A binder for this site on a bacterial two-component response regulator has to cover exposed nonpolar side chains while accommodating the charged groups around them. Burying hydrocarbon is generally favorable, but taking water away from a charge is costly unless a partner replaces it. All structures and outcomes here are computed, so statements about binding reflect the predicted quality of the interface and have no support from experiment.

Target sequence: MKKILCVDDEPGILKVVEVVFQLEGFEVHTALSGYEMFEKLQSLTPDIILLDVLMPGMDGFEVCQKLKAEKETEKIPVVMFSVRCDIKDVERATQAGACRHIPKPVGMDNLVQQIKEVLKEMEQES

Starting binder, a 76-residue minibinder: LEERILERFRKLEEEVEEALREADPEKARKVRRFKINLRYVYELVMKRMEKGGDLSRVEELLEFFEDFFYEEILPA

Structure prediction before any mutation:
Amino acid sequence: MKKILCVDDEPGILKVVEVVFQLEGFEVHTALSGYEMFEKLQSLTPDIILLDVLMPGMDGFEVCQKLKAEKETEKIPVVMFSVRCDIKDVERATQAGACRHIPKPVGMDNLVQQIKEVLKEMEQES
Amino acid sequence: LEERILERFRKLEEEVEEALREADPEKARKVRRFKINLRYVYELVMKRMEKGGDLSRVEELLEFFEDFFYEEILPA
Repeated sequence: MKKILCVDDEPGILKVVEVVFQLEGFEVHTALSGYEMFEKLQSLTPDIILLDVLMPGMDGFEVCQKLKAEKETEKIPVVMFSVRCDIKDVERATQAGACRHIPKPVGMDNLVQQIKEVLKEMEQES
Repeated sequence: LEERILERFRKLEEEVEEALREADPEKARKVRRFKINLRYVYELVMKRMEKGGDLSRVEELLEFFEDFFYEEILPA
């Protein structure tokens, strides 16, 4: 069972993705901020992180940069899921180390498919 | 059960539209964001009904959105 950690300051979207990914067989964990995410990472090792960009305090680019700066978390794939999706935002996400940048709104089927594709790519190295 | 879920959804959408008509710009942004997320709920409900699946998880999601709207969105 794959573990996904979903990080977004909007409780509504977190509840949607929680239900969607649980129905797809994921063990789902949620955080309302980067700070809450880092607290959970002390006891949780997710297989993938779905990360919003626009969050108060620590935005998703900063969160991703911090994840990639630590040996314990640098290998966890990060997928950005944000309304910020112009070319500059995509370049910034890539430079921060995210492996995908998925725009809001996208259909939940497409979101699930892209998450599964990232996980499959990580396994293909064996 | 399907008709009751759809009726609840429709009523919530009407409340959202009324809230938009009366909202100042800051509240309107929150209500529009809620409306976008509510569309995801609708899509999931319709997909589960179309495939004949168990509706309990989507009904739970609708209840969450109803509670969130009346407790957090409307009074803010």

The binder's second and third helices face target residues including I13, V16, V19, L23 and M108, with the charged E10, K15 and D109 nearby. Each variant is compared with its parent, the best design so far.

The first variant changes L to D at position 61 and F to Y at position 68. Binder L61 rests on target K15, V16 and V19, and F68 on target P11. The pair is expected to reduce affinity sharply. No reliable pose emerges, but pressing a carboxylate against valines is a plausible cost.

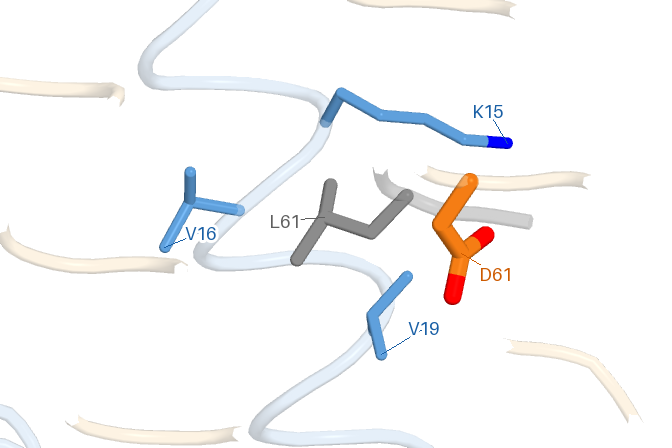
L to D at position 61, overlaid on the parent's pose near target K15, V16 and V19, with the old side chain gray, the new one orange and target residues blue. Dashes in these pictures mark polar contacts in a single prediction; the text follows the consensus of the predictions, so the two can differ.

Next come R to Y at position 48, where the arginine touches target L23, and F to S at position 65, where the ring covers target G12 and V16. A large reduction in affinity is expected. The model cannot place this binder with confidence. Serine may leave a hollow where the ring lay, though the tyrosine could also contribute.

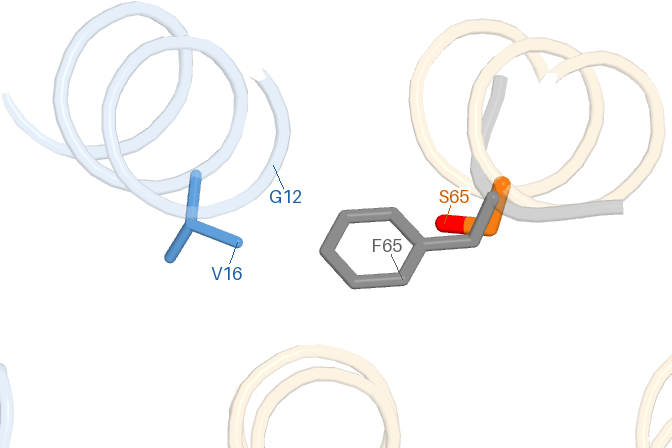
F to S at position 65, with target G12 and V16.

Another variant pairs K to Q at position 47 with F to I at position 64. Binder K47 forms a salt bridge with target D109, while F64 lies against target P11 and K15. Affinity is expected to fall steeply, and the pose is uncertain. Losing a charge pair and a flat packing surface could each matter.

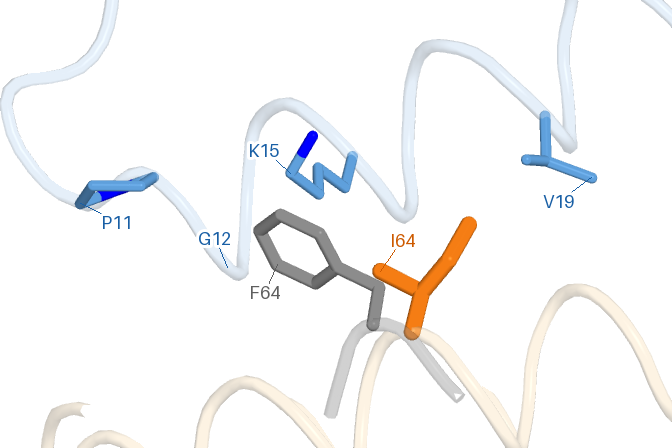
F to I at position 64, with target P11, G12, K15 and V19.

Y to W at position 40 comes with F to M at position 65. Binder Y40 touches target I13, V16, P105 and M108 and hydrogen-bonds to the backbone of V106, while F65 covers target G12 and V16. These edits are expected to reduce affinity greatly. No dependable pose results. Both new residues are largely nonpolar, which suggests that shape matters as well as hydrophobicity.

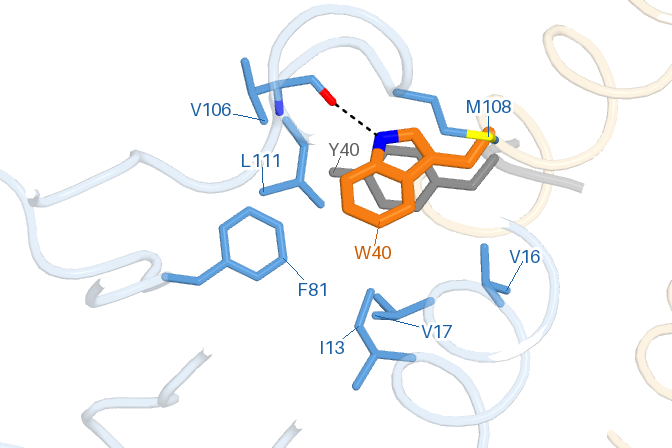
Y to W at position 40, with target residues including I13, V16, F81, V106 and M108.

The next edits are G to R at position 53, a loop residue with no lasting target contact, and R to L at position 57, where the arginine lies on target V19 and L23 and hydrogen-bonds to Q22. The variant is expected to enhance affinity and becomes the parent. Binder L57 packs against target L23, R53 finds no stable partner, and binder E60 loses its salt bridge to target K15. Leucine may suit this nonpolar patch better than a charge, although the loop edit could share the credit.

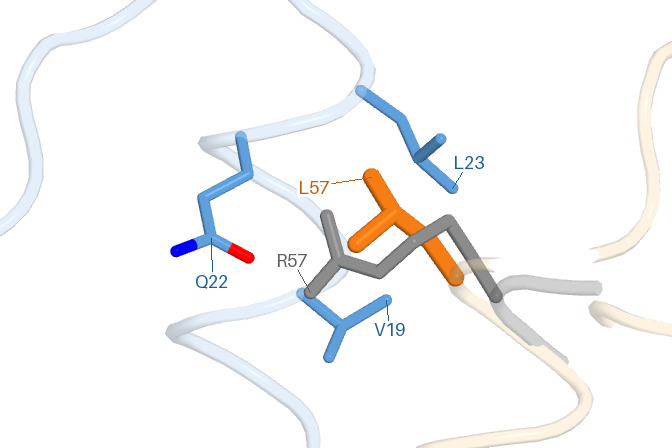
R to L at position 57, with target V19, Q22 and L23.

On this parent, Y to H at position 40 joins L to A at position 61. The tyrosine contacts target I13, V16, V106 and M108, with its backbone hydrogen bond, and the leucine contacts target K15, V16 and V19. Affinity is expected to stay about level, so the parent is kept. H40 retains target V16 and M108 without the hydrogen bond, and A61 only grazes the target. Binder N37 now reaches target V16 and binder F65 reaches target K15, perhaps compensating.

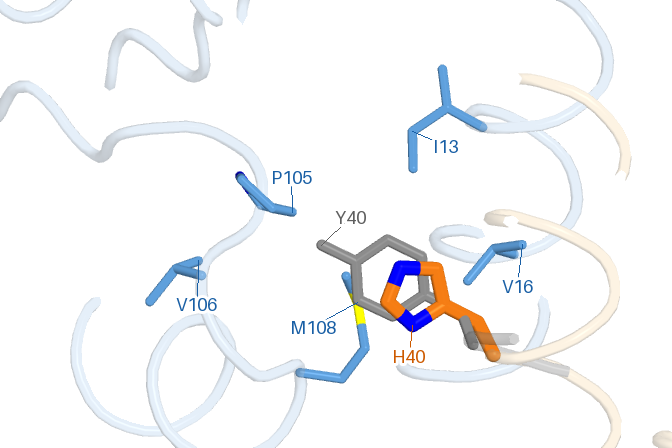
Y to H at position 40, with target I13, V16, P105, V106 and M108.

L to Y at position 61 and F to Y at position 64 alter the residues that flank target K15, with L61 also on target V16 and V19 and F64 on P11. The expected result is much reduced affinity. There is no trustworthy pose, but a ring at 61 may crowd the target helix, or a hydroxyl may be buried without a partner.

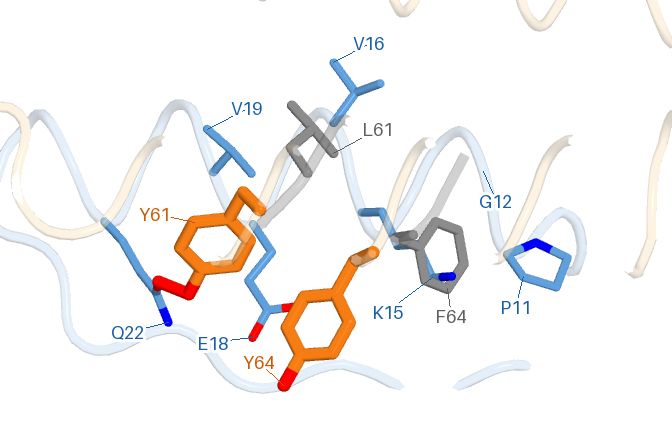
L to Y at position 61 and F to Y at position 64, with target residues including P11, K15, V16 and V19.

Y to F at position 40 removes the hydroxyl from the residue bonded to target V106, and F to L at position 65 replaces the ring over target G12 and V16. Together they are expected to reduce affinity severely, and the binder has no well-defined placement. Since the histidine variant tolerates losing that hydrogen bond, some suspicion falls on position 65.

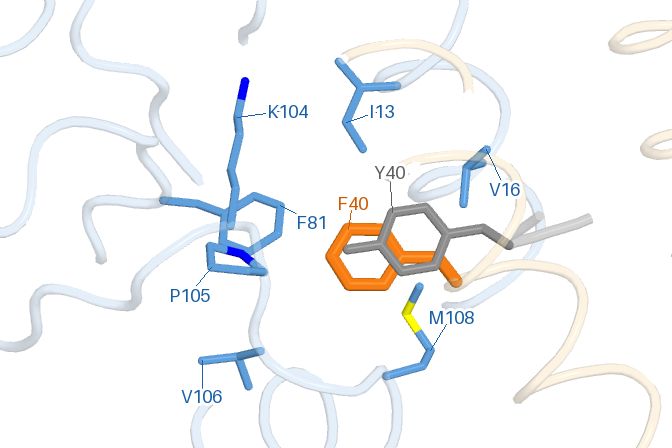
Y to F at position 40, with target residues including I13, V16, P105, V106 and M108.

R to M at position 33 replaces the salt-bridge partner of target E10, while L to A at position 61 again shortens the side chain on target K15, V16 and V19. Little change in affinity is expected, and the parent stays. M33 and A61 only brush the target, but binder N37 and F65 again pick up target V16 and K15, respectively. The salt bridge appears dispensable in this setting.

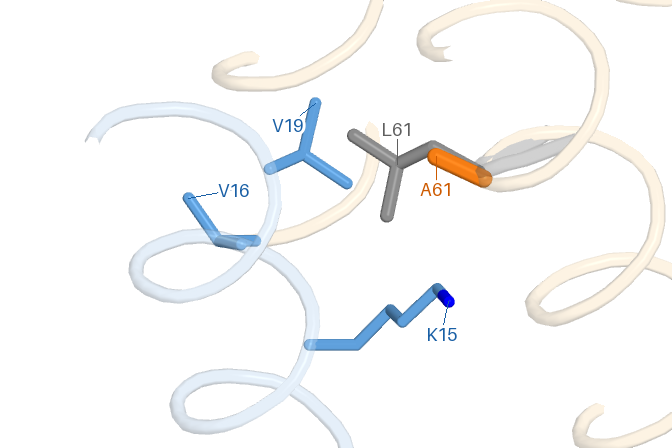
L to A at position 61, with target K15, V16 and V19.

Y to W at position 40 is now combined with F to S at position 65, changing the rings that meet target V16 from the second and third helices. This is expected to reduce affinity markedly. W40 keeps the bond to target V106 and extends to F81, K104 and P105, whereas S65 makes no consistent contact. The tryptophan's extra reach seems unable to offset the uncovered G12 and V16 surface, and may carry a cost of its own.

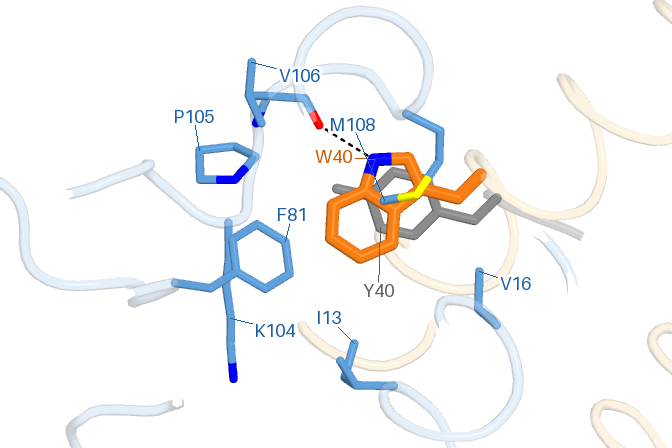
Y to W at position 40, with target residues including F81, K104, P105 and V106.

The following variant has L to A at position 57, which touches target L23, and L to F at position 61, which touches target K15, V16 and V19. Affinity is expected to drop substantially. No credible pose is found. As with tyrosine, a ring at 61 may be too bulky, and alanine at 57 may give up useful packing.

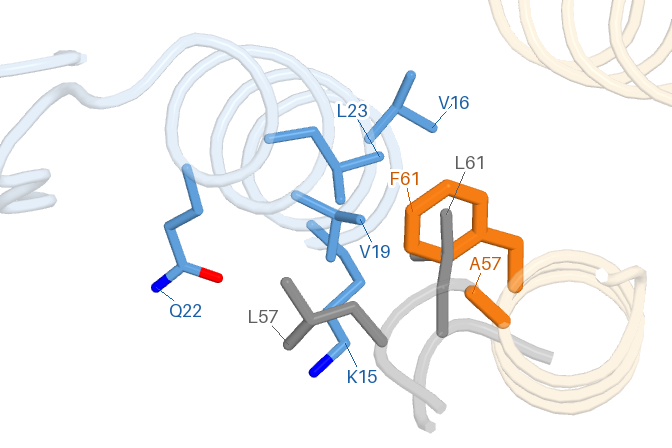
L to F at position 61 and L to A at position 57, with target K15, V16, V19, Q22 and L23.

Three edits arrive together: L to Q at position 1, R to K at position 33 and L to A at position 61. Binder L1 has no regular target contact, R33 pairs with target E10, and L61 sits on target K15, V16 and V19. The combination is expected to enhance affinity, and all three carry forward. K33 keeps the salt bridge, A61 makes only glancing contact, and Q1 stays clear. Binder N37 gains target G12 and V16 and binder L57 gains target Q22, while Y40 loses target I13. Both earlier A61 variants are neutral, so lysine or glutamine may supply the difference, but neither is tested alone.

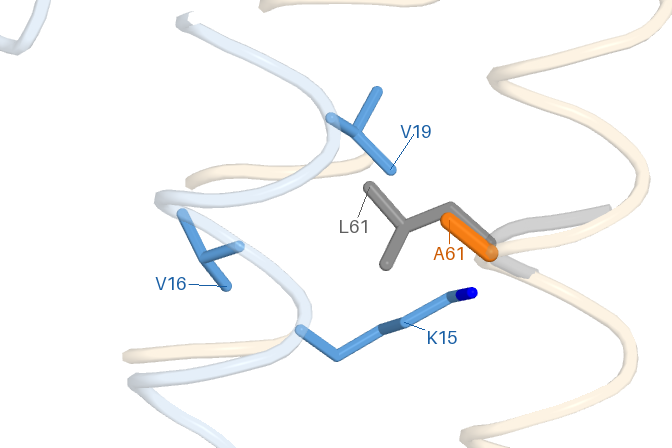
L to A at position 61, beside target K15, V16 and V19.

The next variant makes N to L at position 37, V to I at position 58 and A to E at position 61. Binder N37 lies on target G12 and V16, V58 skims target V19 and L23, and A61 skims target K15 and V19. A steep reduction in affinity is expected, with no convincing pose. Glutamate may share aspartate's difficulty beside the valines, and the other edits could add crowding.

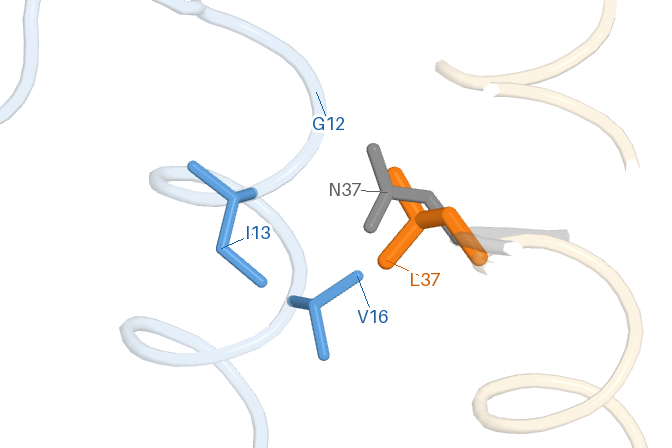
N to L at position 37, overlaid on the parent's pose near target G12, I13 and V16.

I to M at position 36 changes a residue with no persistent target contact, and R to V at position 48 changes one resting on target L23. This variant is expected to enhance affinity greatly and takes over as parent. The pose shifts, with M36 packing on target V83, K104 and P105 and V48 just reaching target V19. Binder N37 leaves target G12 and V16, and binder K33 trades its bridge to target E10 for bridges to D8, D9 and D52. Methionine's flexible reach and lysine's entry into this acidic cluster plausibly explain the gain, though either edit could drive the shift.

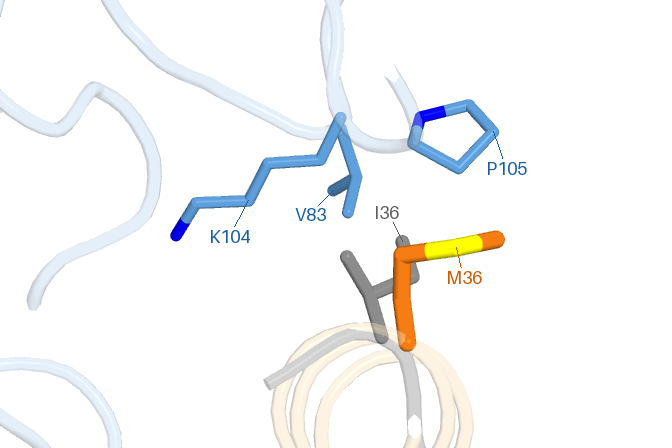
I to M at position 36, with the old binder overlaid on the new pose near target V83, K104 and P105.

K to E at position 51 and E to L at position 60 follow. In the new parent, binder K51 touches target L23, and E60 again forms a salt bridge with target K15. The edits are expected to reduce affinity heavily. Neither new residue holds a contact, and the pose moves, returning binder K33 from the target's aspartates to E10. These peripheral residues may help hold the binder in position.

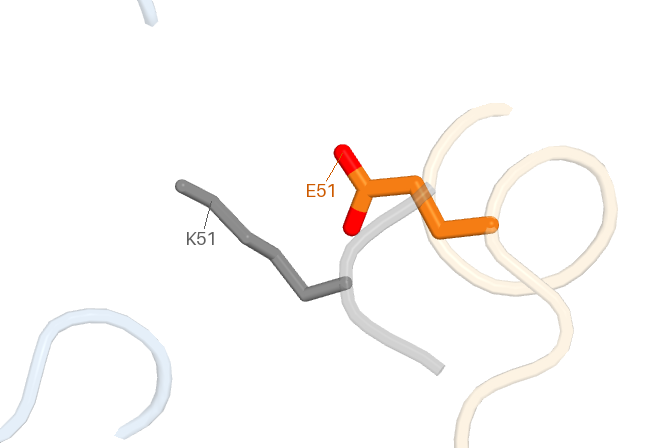
K to E at position 51, with the old binder overlaid on the new pose and no target residue close enough to draw.

Another variant combines F to L at position 34, Y to W at position 40 and F to Y at position 68. Binder F34 touches target E10, F68 touches target E10 and P11, and Y40 nestles among target I13, F81, K104, P105, V106 and M108. Affinity is expected to be far lower. L34 and Y68 lose contact, and W40 packs only on target V16 and F81, though it keeps the bond to V106. Binder K33 again leaves the aspartates as the pose shifts, suggesting that the original rings collectively help set the orientation.

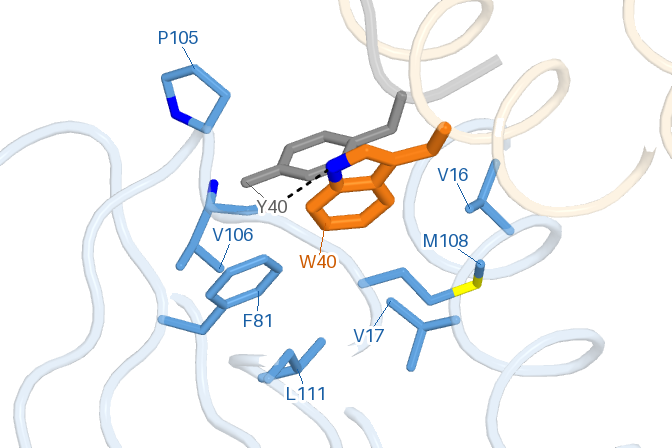
Y to W at position 40, with target residues including V16, F81, P105 and V106.

Y to Q at position 40 replaces the ring in that same pocket, and A to G at position 61 removes a methyl group resting on target K15. A large reduction in affinity is expected. Q40 preserves the hydrogen bond but no longer packs on target F81, K104 or V106, G61 makes only faint contact, and binder M36 loses target K104. The bond alone seems insufficient, and glycine may also loosen the helix.

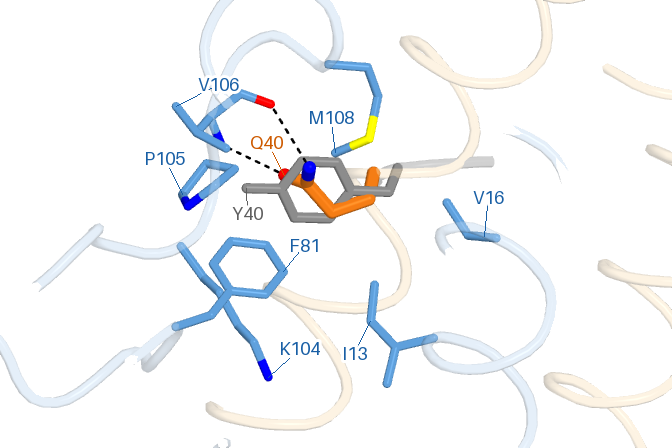
Y to Q at position 40, with target residues including I13, F81, K104, P105 and V106.

K to H at position 33 is paired with E to Y at position 60. Binder K33 bridges target D8, D9 and D52 and hydrogen-bonds to the backbone of L54, while E60 pairs with target K15. These edits are expected to reduce affinity strongly. In a shifted pose, H33 hydrogen-bonds to target E10, Y60 packs on and hydrogen-bonds to target K15, and binder M36 loses target V83 and K104. Histidine, shorter and mostly uncharged, probably cannot replace lysine in the acidic cluster.

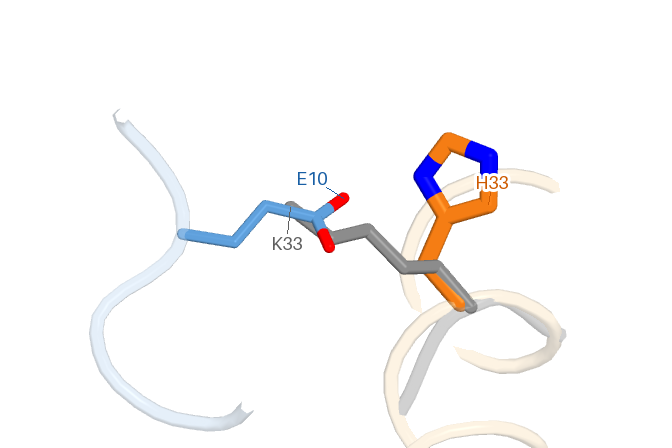
K to H at position 33, with the old binder overlaid on the new pose near target E10.

The best design overall is the variant that introduces M36 and V48, which also inherits Q1, K33, R53, L57 and A61. Its interface is confidently modelled, and it is expected to have much higher affinity than the starting binder.

Final sequence: QEERILERFRKLEEEVEEALREADPEKARKVRKFKMNLRYVYELVMKVMEKGRDLSLVEEALEFFEDFFYEEILPA

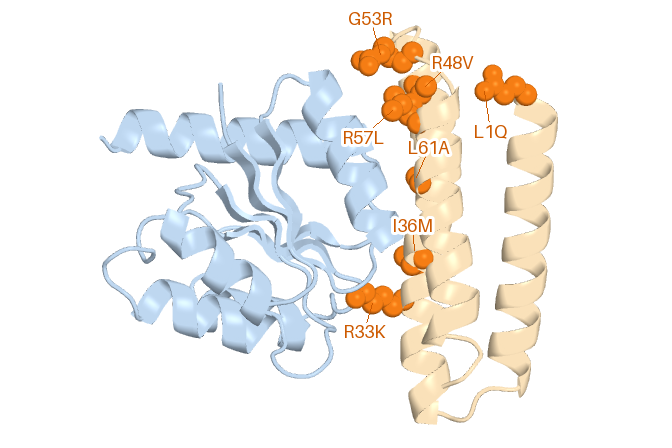
The whole final complex, with the target pale blue, the binder pale orange and side chains that differ from the start shown as orange spheres.

For this target, the predictions favor lysine at binder position 33, reaching target D8, D9 and D52, with methionine at 36 over target V83, K104 and P105. They favor tyrosine at 40, which both packs and bonds to the backbone of target V106, although histidine is tolerated in an earlier pose. Along the target helix from P11 to L23, they favor phenylalanines at binder positions 64, 65 and 68, a small alanine at 61 and leucine at 57. At the rim, they favor keeping binder K47 opposite target E24 and D109, and binder E60 opposite target K15.

Acids, aromatic rings or glycine at binder position 61, tryptophan at 40 and replacements for F65 appear only in variants with much lower predicted affinity. Each comes with other edits, so these are patterns to avoid, with individual blame unproven. The same caution applies to any change that draws K33 out of the target's acidic cluster.